# Edits to an antibody Fv against a DUF1858 domain-containing protein

The target is a DUF1858 domain-containing protein from Aerococcaceae.

Target sequence: MNNIIDLDQTVKDICTTYPEVKDILIELGFKPLANPLMFNALAGKTTLRNGARIARIPLQLIIQTLQWNGYEIKGADKND

Starting Fv, numbered sequentially along each chain: VH: QITLKESGPTLVKPTQTLTLTCTFSGFSLSTVYIEVSWIRQPPGKALEWLASIFWNDIKFYNPSLKSRLTVTKDTSKNQVVLTMTNMDPVDTATYYCARIDRPIFDYWGQGTLVTVSS VL: DIQMTQSPSSLSTSVGDRVTITCRASQDIFDGLAWYQQKPGKAPKLLIYDATSLQSGVASRFSGSGSGTDFTFTISSLQPEDVATYFCQQSDHFPRTFGQGTKLEIK

All structures and changes in binding described here are predicted, not measured.

## VL F30D

The first candidate puts aspartate in place of VL F30, a CDR-L1 residue whose ring rests against target R53. Engineered into the starting parent, F30D is predicted to loosen binding and is dropped.

The candidate has no reliable pose. An acid might seem to suit a nearby arginine, but VL D28, VL D31 and target D80 may make this spot too negative already.

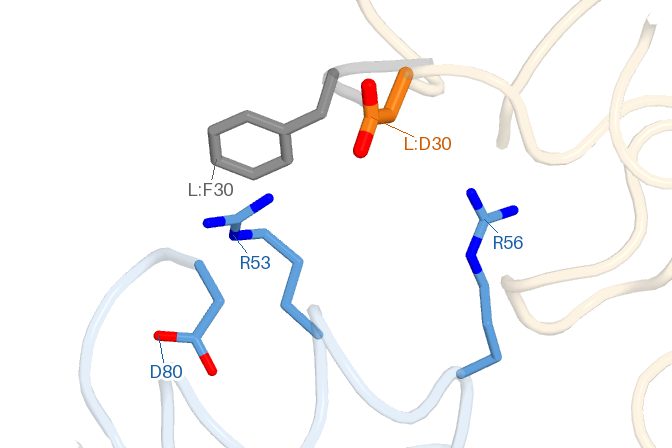
VL F30D with target R53, R56 and D80, showing the old side chain in gray, the new one in orange and target residues in blue. Dashes in these pictures mark polar contacts in a single prediction; the text goes by what most predictions agree on, which may be fewer bonds.

## VH W55R

VH W55 in CDR-H2 lies against target L28 and L61, and here becomes arginine. In this model, W55R appears to leave the Fv worse at binding, so tryptophan stays.

The arginine cannot be placed with confidence. A flexible, charged side chain is probably a poor substitute for a broad ring covering leucines.

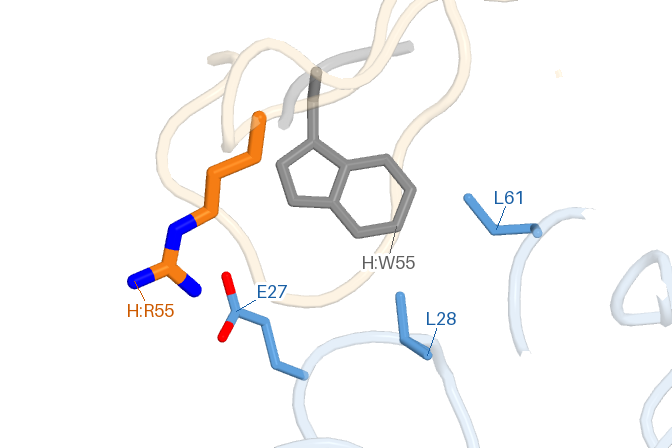
VH W55R with target E27, L28 and L61.

## VH N56Y

Tyrosine replaces VH N56, which only grazes target L28, L61, T65 and W68. In silico, the candidate's affinity declines relative to the parent, and the edit is set aside.

No dependable pose emerges to explain the loss. The site may simply lack room for a ring, despite its largely nonpolar surroundings.

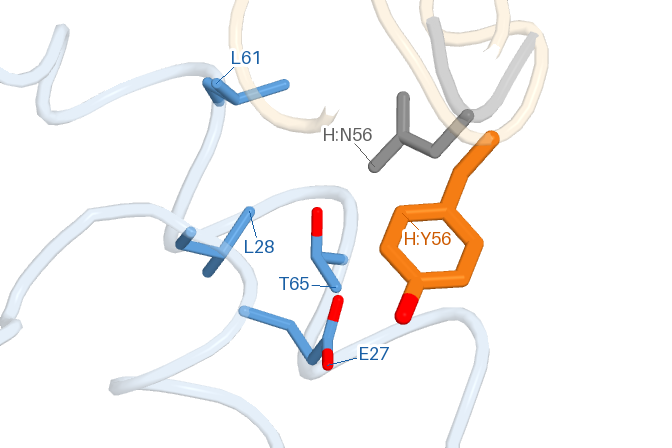
VH N56Y laid onto the parent's pose, with target E27, L28, L61 and T65.

## VH P103M

This candidate substitutes methionine for VH P103, a CDR-H3 residue in marginal contact with target R56. Versus the parent, it is predicted to be the stronger binder, and it becomes the new parent.

M103 settles against target R56 and P58. Elsewhere, VH F54 reaches target P58 and VH R102 meets target R56, while VH Y33 gains a hydrogen bond to the backbone of target G29 and loses touch with L28. The longer side chain probably fills space that proline leaves empty, and removing proline's constraint may also let the loop adjust.

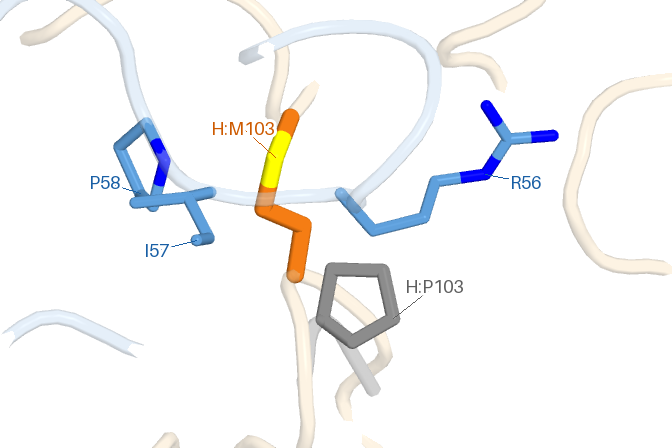
VH P103M with target R56, I57 and P58.

## VH I58W

VH I58 in CDR-H2 contacts target L61, T65 and W68, and is changed to tryptophan. Predicted affinity for I58W is severely compromised, and the parent stands.

The model finds no trustworthy pose. The likeliest reading is that the indole is too bulky to fit against this target helix.

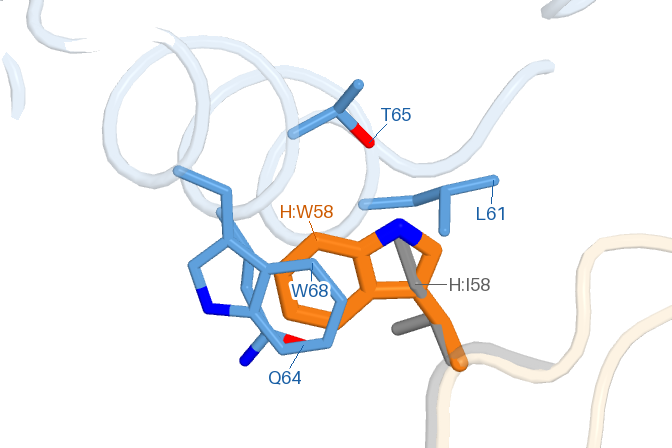
VH I58W laid onto the parent's pose, with target L61, Q64, T65 and W68.

## VL F30H

Histidine replaces VL F30, which in the current parent touches target D80 as well as R53. Built into the parent, F30H is expected to preserve binding, and it is not carried forward.

H30 still leans on R53 and adds hydrogen bonds to that residue and to the D80 backbone. These may only repay the cost of taking polar groups out of water.

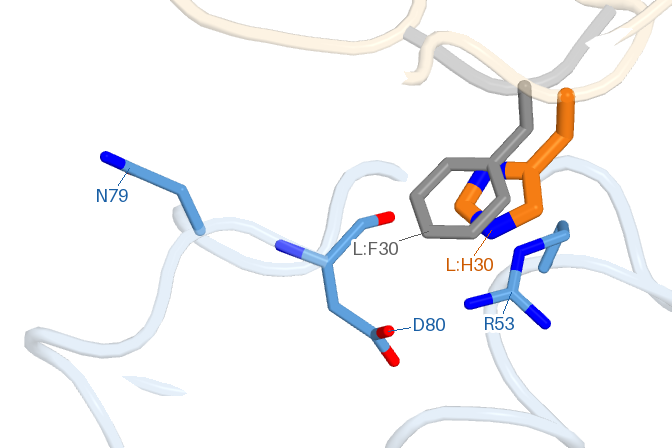
VL F30H with target R53, N79 and D80.

## VL F30N

The same VL F30, next to target R53 and D80, now becomes asparagine. In this model, F30N appears to leave the Fv no better or worse at binding, so phenylalanine remains.

N30 keeps the R53 contact but not the one with D80. A ring seems unnecessary here, and since asparagine is close to aspartate in size, the F30D penalty probably comes from charge.

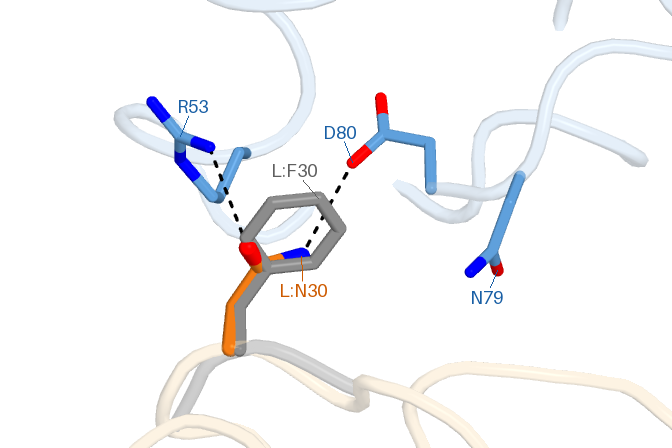
VL F30N with target R53, N79 and D80.

## VH F60D

VH F60 in CDR-H2 covers target Q60 and L61, and this edit turns it into aspartate. In silico, affinity falls far below the parent's, and the candidate is discarded.

Its pose is too uncertain to read. The edit presumably strips nonpolar cover from L61 and leaves a charge where little can compensate for it.

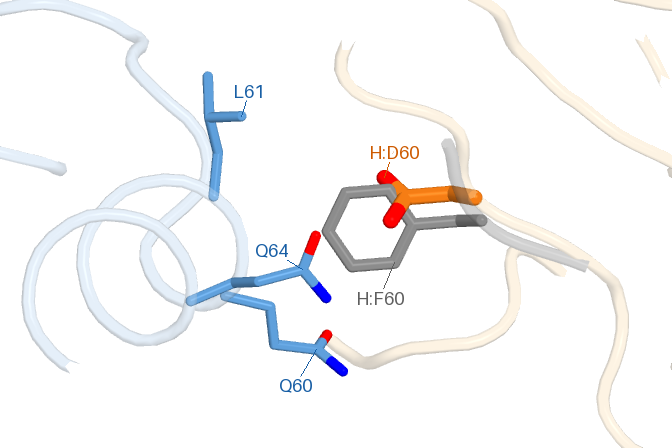
VH F60D laid onto the parent's pose, with target Q60, L61 and Q64.

## VL H93E

Glutamate replaces VL H93, a CDR-L3 residue that just brushes target Q60. Versus the parent, the candidate is predicted to be an equally good binder and is not adopted.

E93 engages Q60 just as faintly, which suggests a peripheral side chain. Neighbouring VL D92 gains a salt bridge to target R53, without evident net benefit.

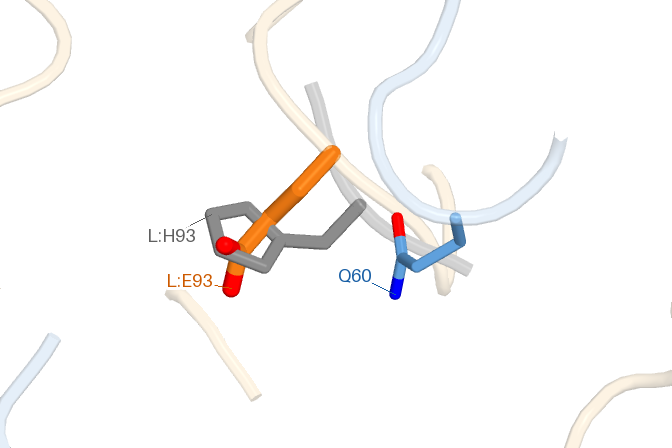
VL H93E with target Q60.

## VH I58Q

VH I58, against target L61, T65 and W68, becomes glutamine this time. Computed affinity for I58Q is improved, and the edit joins VH P103M in the parent.

Q58 lies along target L61, Q64 and W68 and forms a hydrogen bond with Q64, which VH F60 now touches too. Glutamine probably suits this partly polar helix face because its slim stem keeps the nonpolar contact while its amide finds a partner, all without tryptophan's bulk.

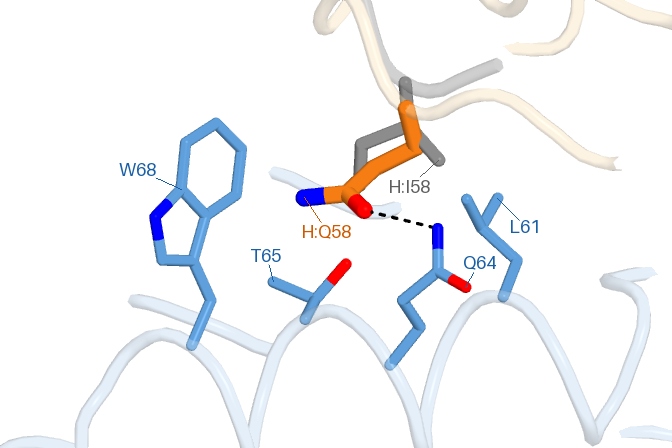
VH I58Q with target L61, Q64, T65 and W68.

## VH F54Y

This edit adds a hydroxyl to VH F54, whose ring sits on target P58 and L61. Introduced into the parent, F54Y is predicted to loosen binding and is dropped.

Y54 holds on to L61 but loses P58. The hydroxyl may be hard to accommodate in this nonpolar spot, pushing the ring off the proline.

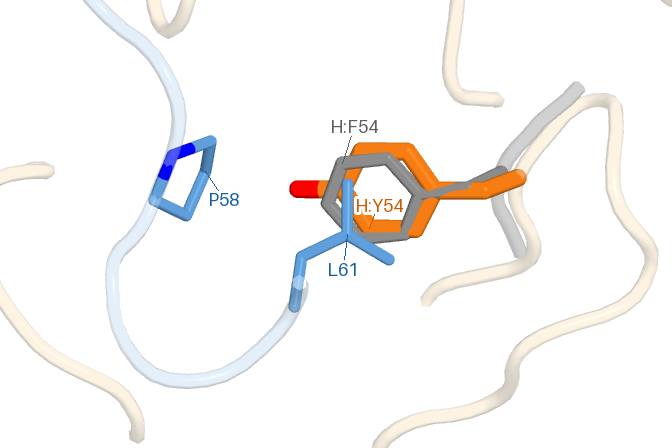
VH F54Y with target P58 and L61.

## VL G32I

Isoleucine replaces VL G32 in CDR-L1, which makes no consistent contact with the target. In this model, G32I appears to leave the Fv better at binding, and the candidate becomes the parent.

I32 nestles against target R53 and R56. In addition, VH Q58 forms a hydrogen bond with target T65, VH M103 reaches target I57, and VL D28 makes a backbone hydrogen bond to target R53. Arginine has a nonpolar stem, and isoleucine probably fills a gap beside these stems, helping the whole Fv to seat.

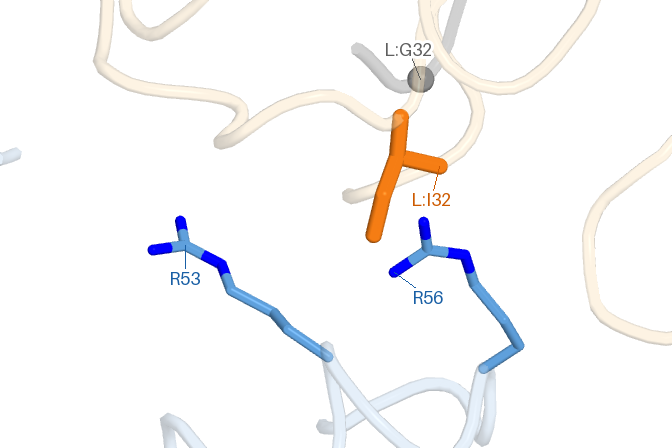
VL G32I with target R53 and R56.

## VH Y33S

VH Y33 in CDR-H1 touches target G29 and I57 and hydrogen-bonds to the G29 backbone; here it shrinks to serine. In silico, the candidate's affinity is on par with that of the parent, which is retained.

S33 has no lasting contact with the target, so the tyrosine's interactions seem to be worth less than they look.

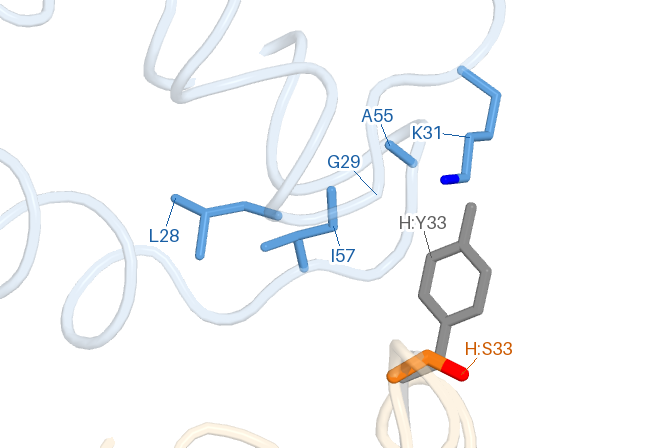
VH Y33S with target L28, G29, K31, A55 and I57.

## VH M103L

Leucine replaces VH M103, which spans target R56, I57 and P58. Versus the parent, M103L is expected to bind equally well, and methionine stays.

L103 keeps R56 and P58 but gives up I57. Taken with the proline result, this suggests that a medium-sized nonpolar side chain matters more than its exact shape.

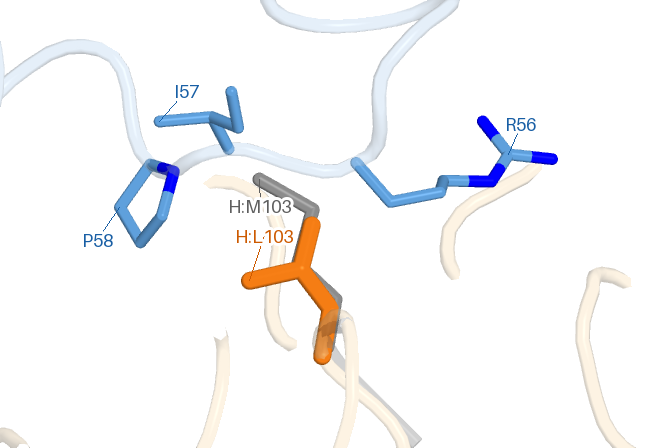
VH M103L with target R56, I57 and P58.

## VH Y33N

VH Y33, in contact with target G29 and I57, now becomes asparagine. Modelled affinity for Y33N is essentially unaltered, and the parent keeps tyrosine.

N33 only skims target L28 and I57. As with serine, losing the ring and its hydrogen bond appears to cost little.

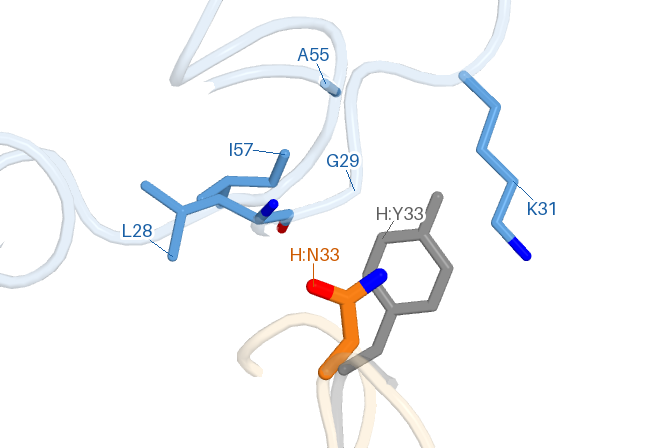
VH Y33N with target L28, G29, K31, A55 and I57.

## VH I58Q, VH P103M and VL G32I together

The best design overall carries VH I58Q, VH P103M and VL G32I. It is predicted to bind far better than the starting Fv, with moderate confidence in the modelled interface.

Final Fv: VH: QITLKESGPTLVKPTQTLTLTCTFSGFSLSTVYIEVSWIRQPPGKALEWLASIFWNDQKFYNPSLKSRLTVTKDTSKNQVVLTMTNMDPVDTATYYCARIDRMIFDYWGQGTLVTVSS VL: DIQMTQSPSSLSTSVGDRVTITCRASQDIFDILAWYQQKPGKAPKLLIYDATSLQSGVASRFSGSGSGTDFTFTISSLQPEDVATYFCQQSDHFPRTFGQGTKLEIK

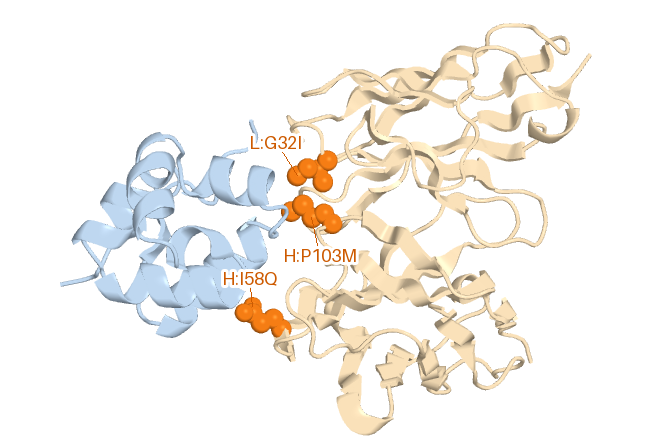
The whole final complex, with the target in pale blue, the Fv in pale orange and the side chains changed by VH I58Q, VH P103M and VL G32I as orange spheres.

## What this target wants from a binder

The predictions favor nonpolar cover over target L28, I57, P58 and L61. That means keeping the aromatic VH F54, W55 and F60, with methionine or leucine at VH 103. At VH 58 they favor glutamine, which lies along target L61 while hydrogen-bonding to Q64 and T65. VL F94 also meets target P58 and Q60, though no candidate tests it.

Around target R53 and R56, the favored arrangement is a nonpolar side chain at VL 32 surrounded by acids. In the final model, VL D28 and D92 form salt bridges with R53, and VL D31 and D50 with R56, although these acids are also untested. There is more freedom elsewhere: VH 33 accepts serine or asparagine, VL 93 glutamate, and VL 30 histidine or asparagine.

The predictions argue against trading the rings at VH 55 and 60 for charged side chains, putting bulky aromatics at VH 56 or 58, adding a hydroxyl to VH F54, and placing another acid at VL 30.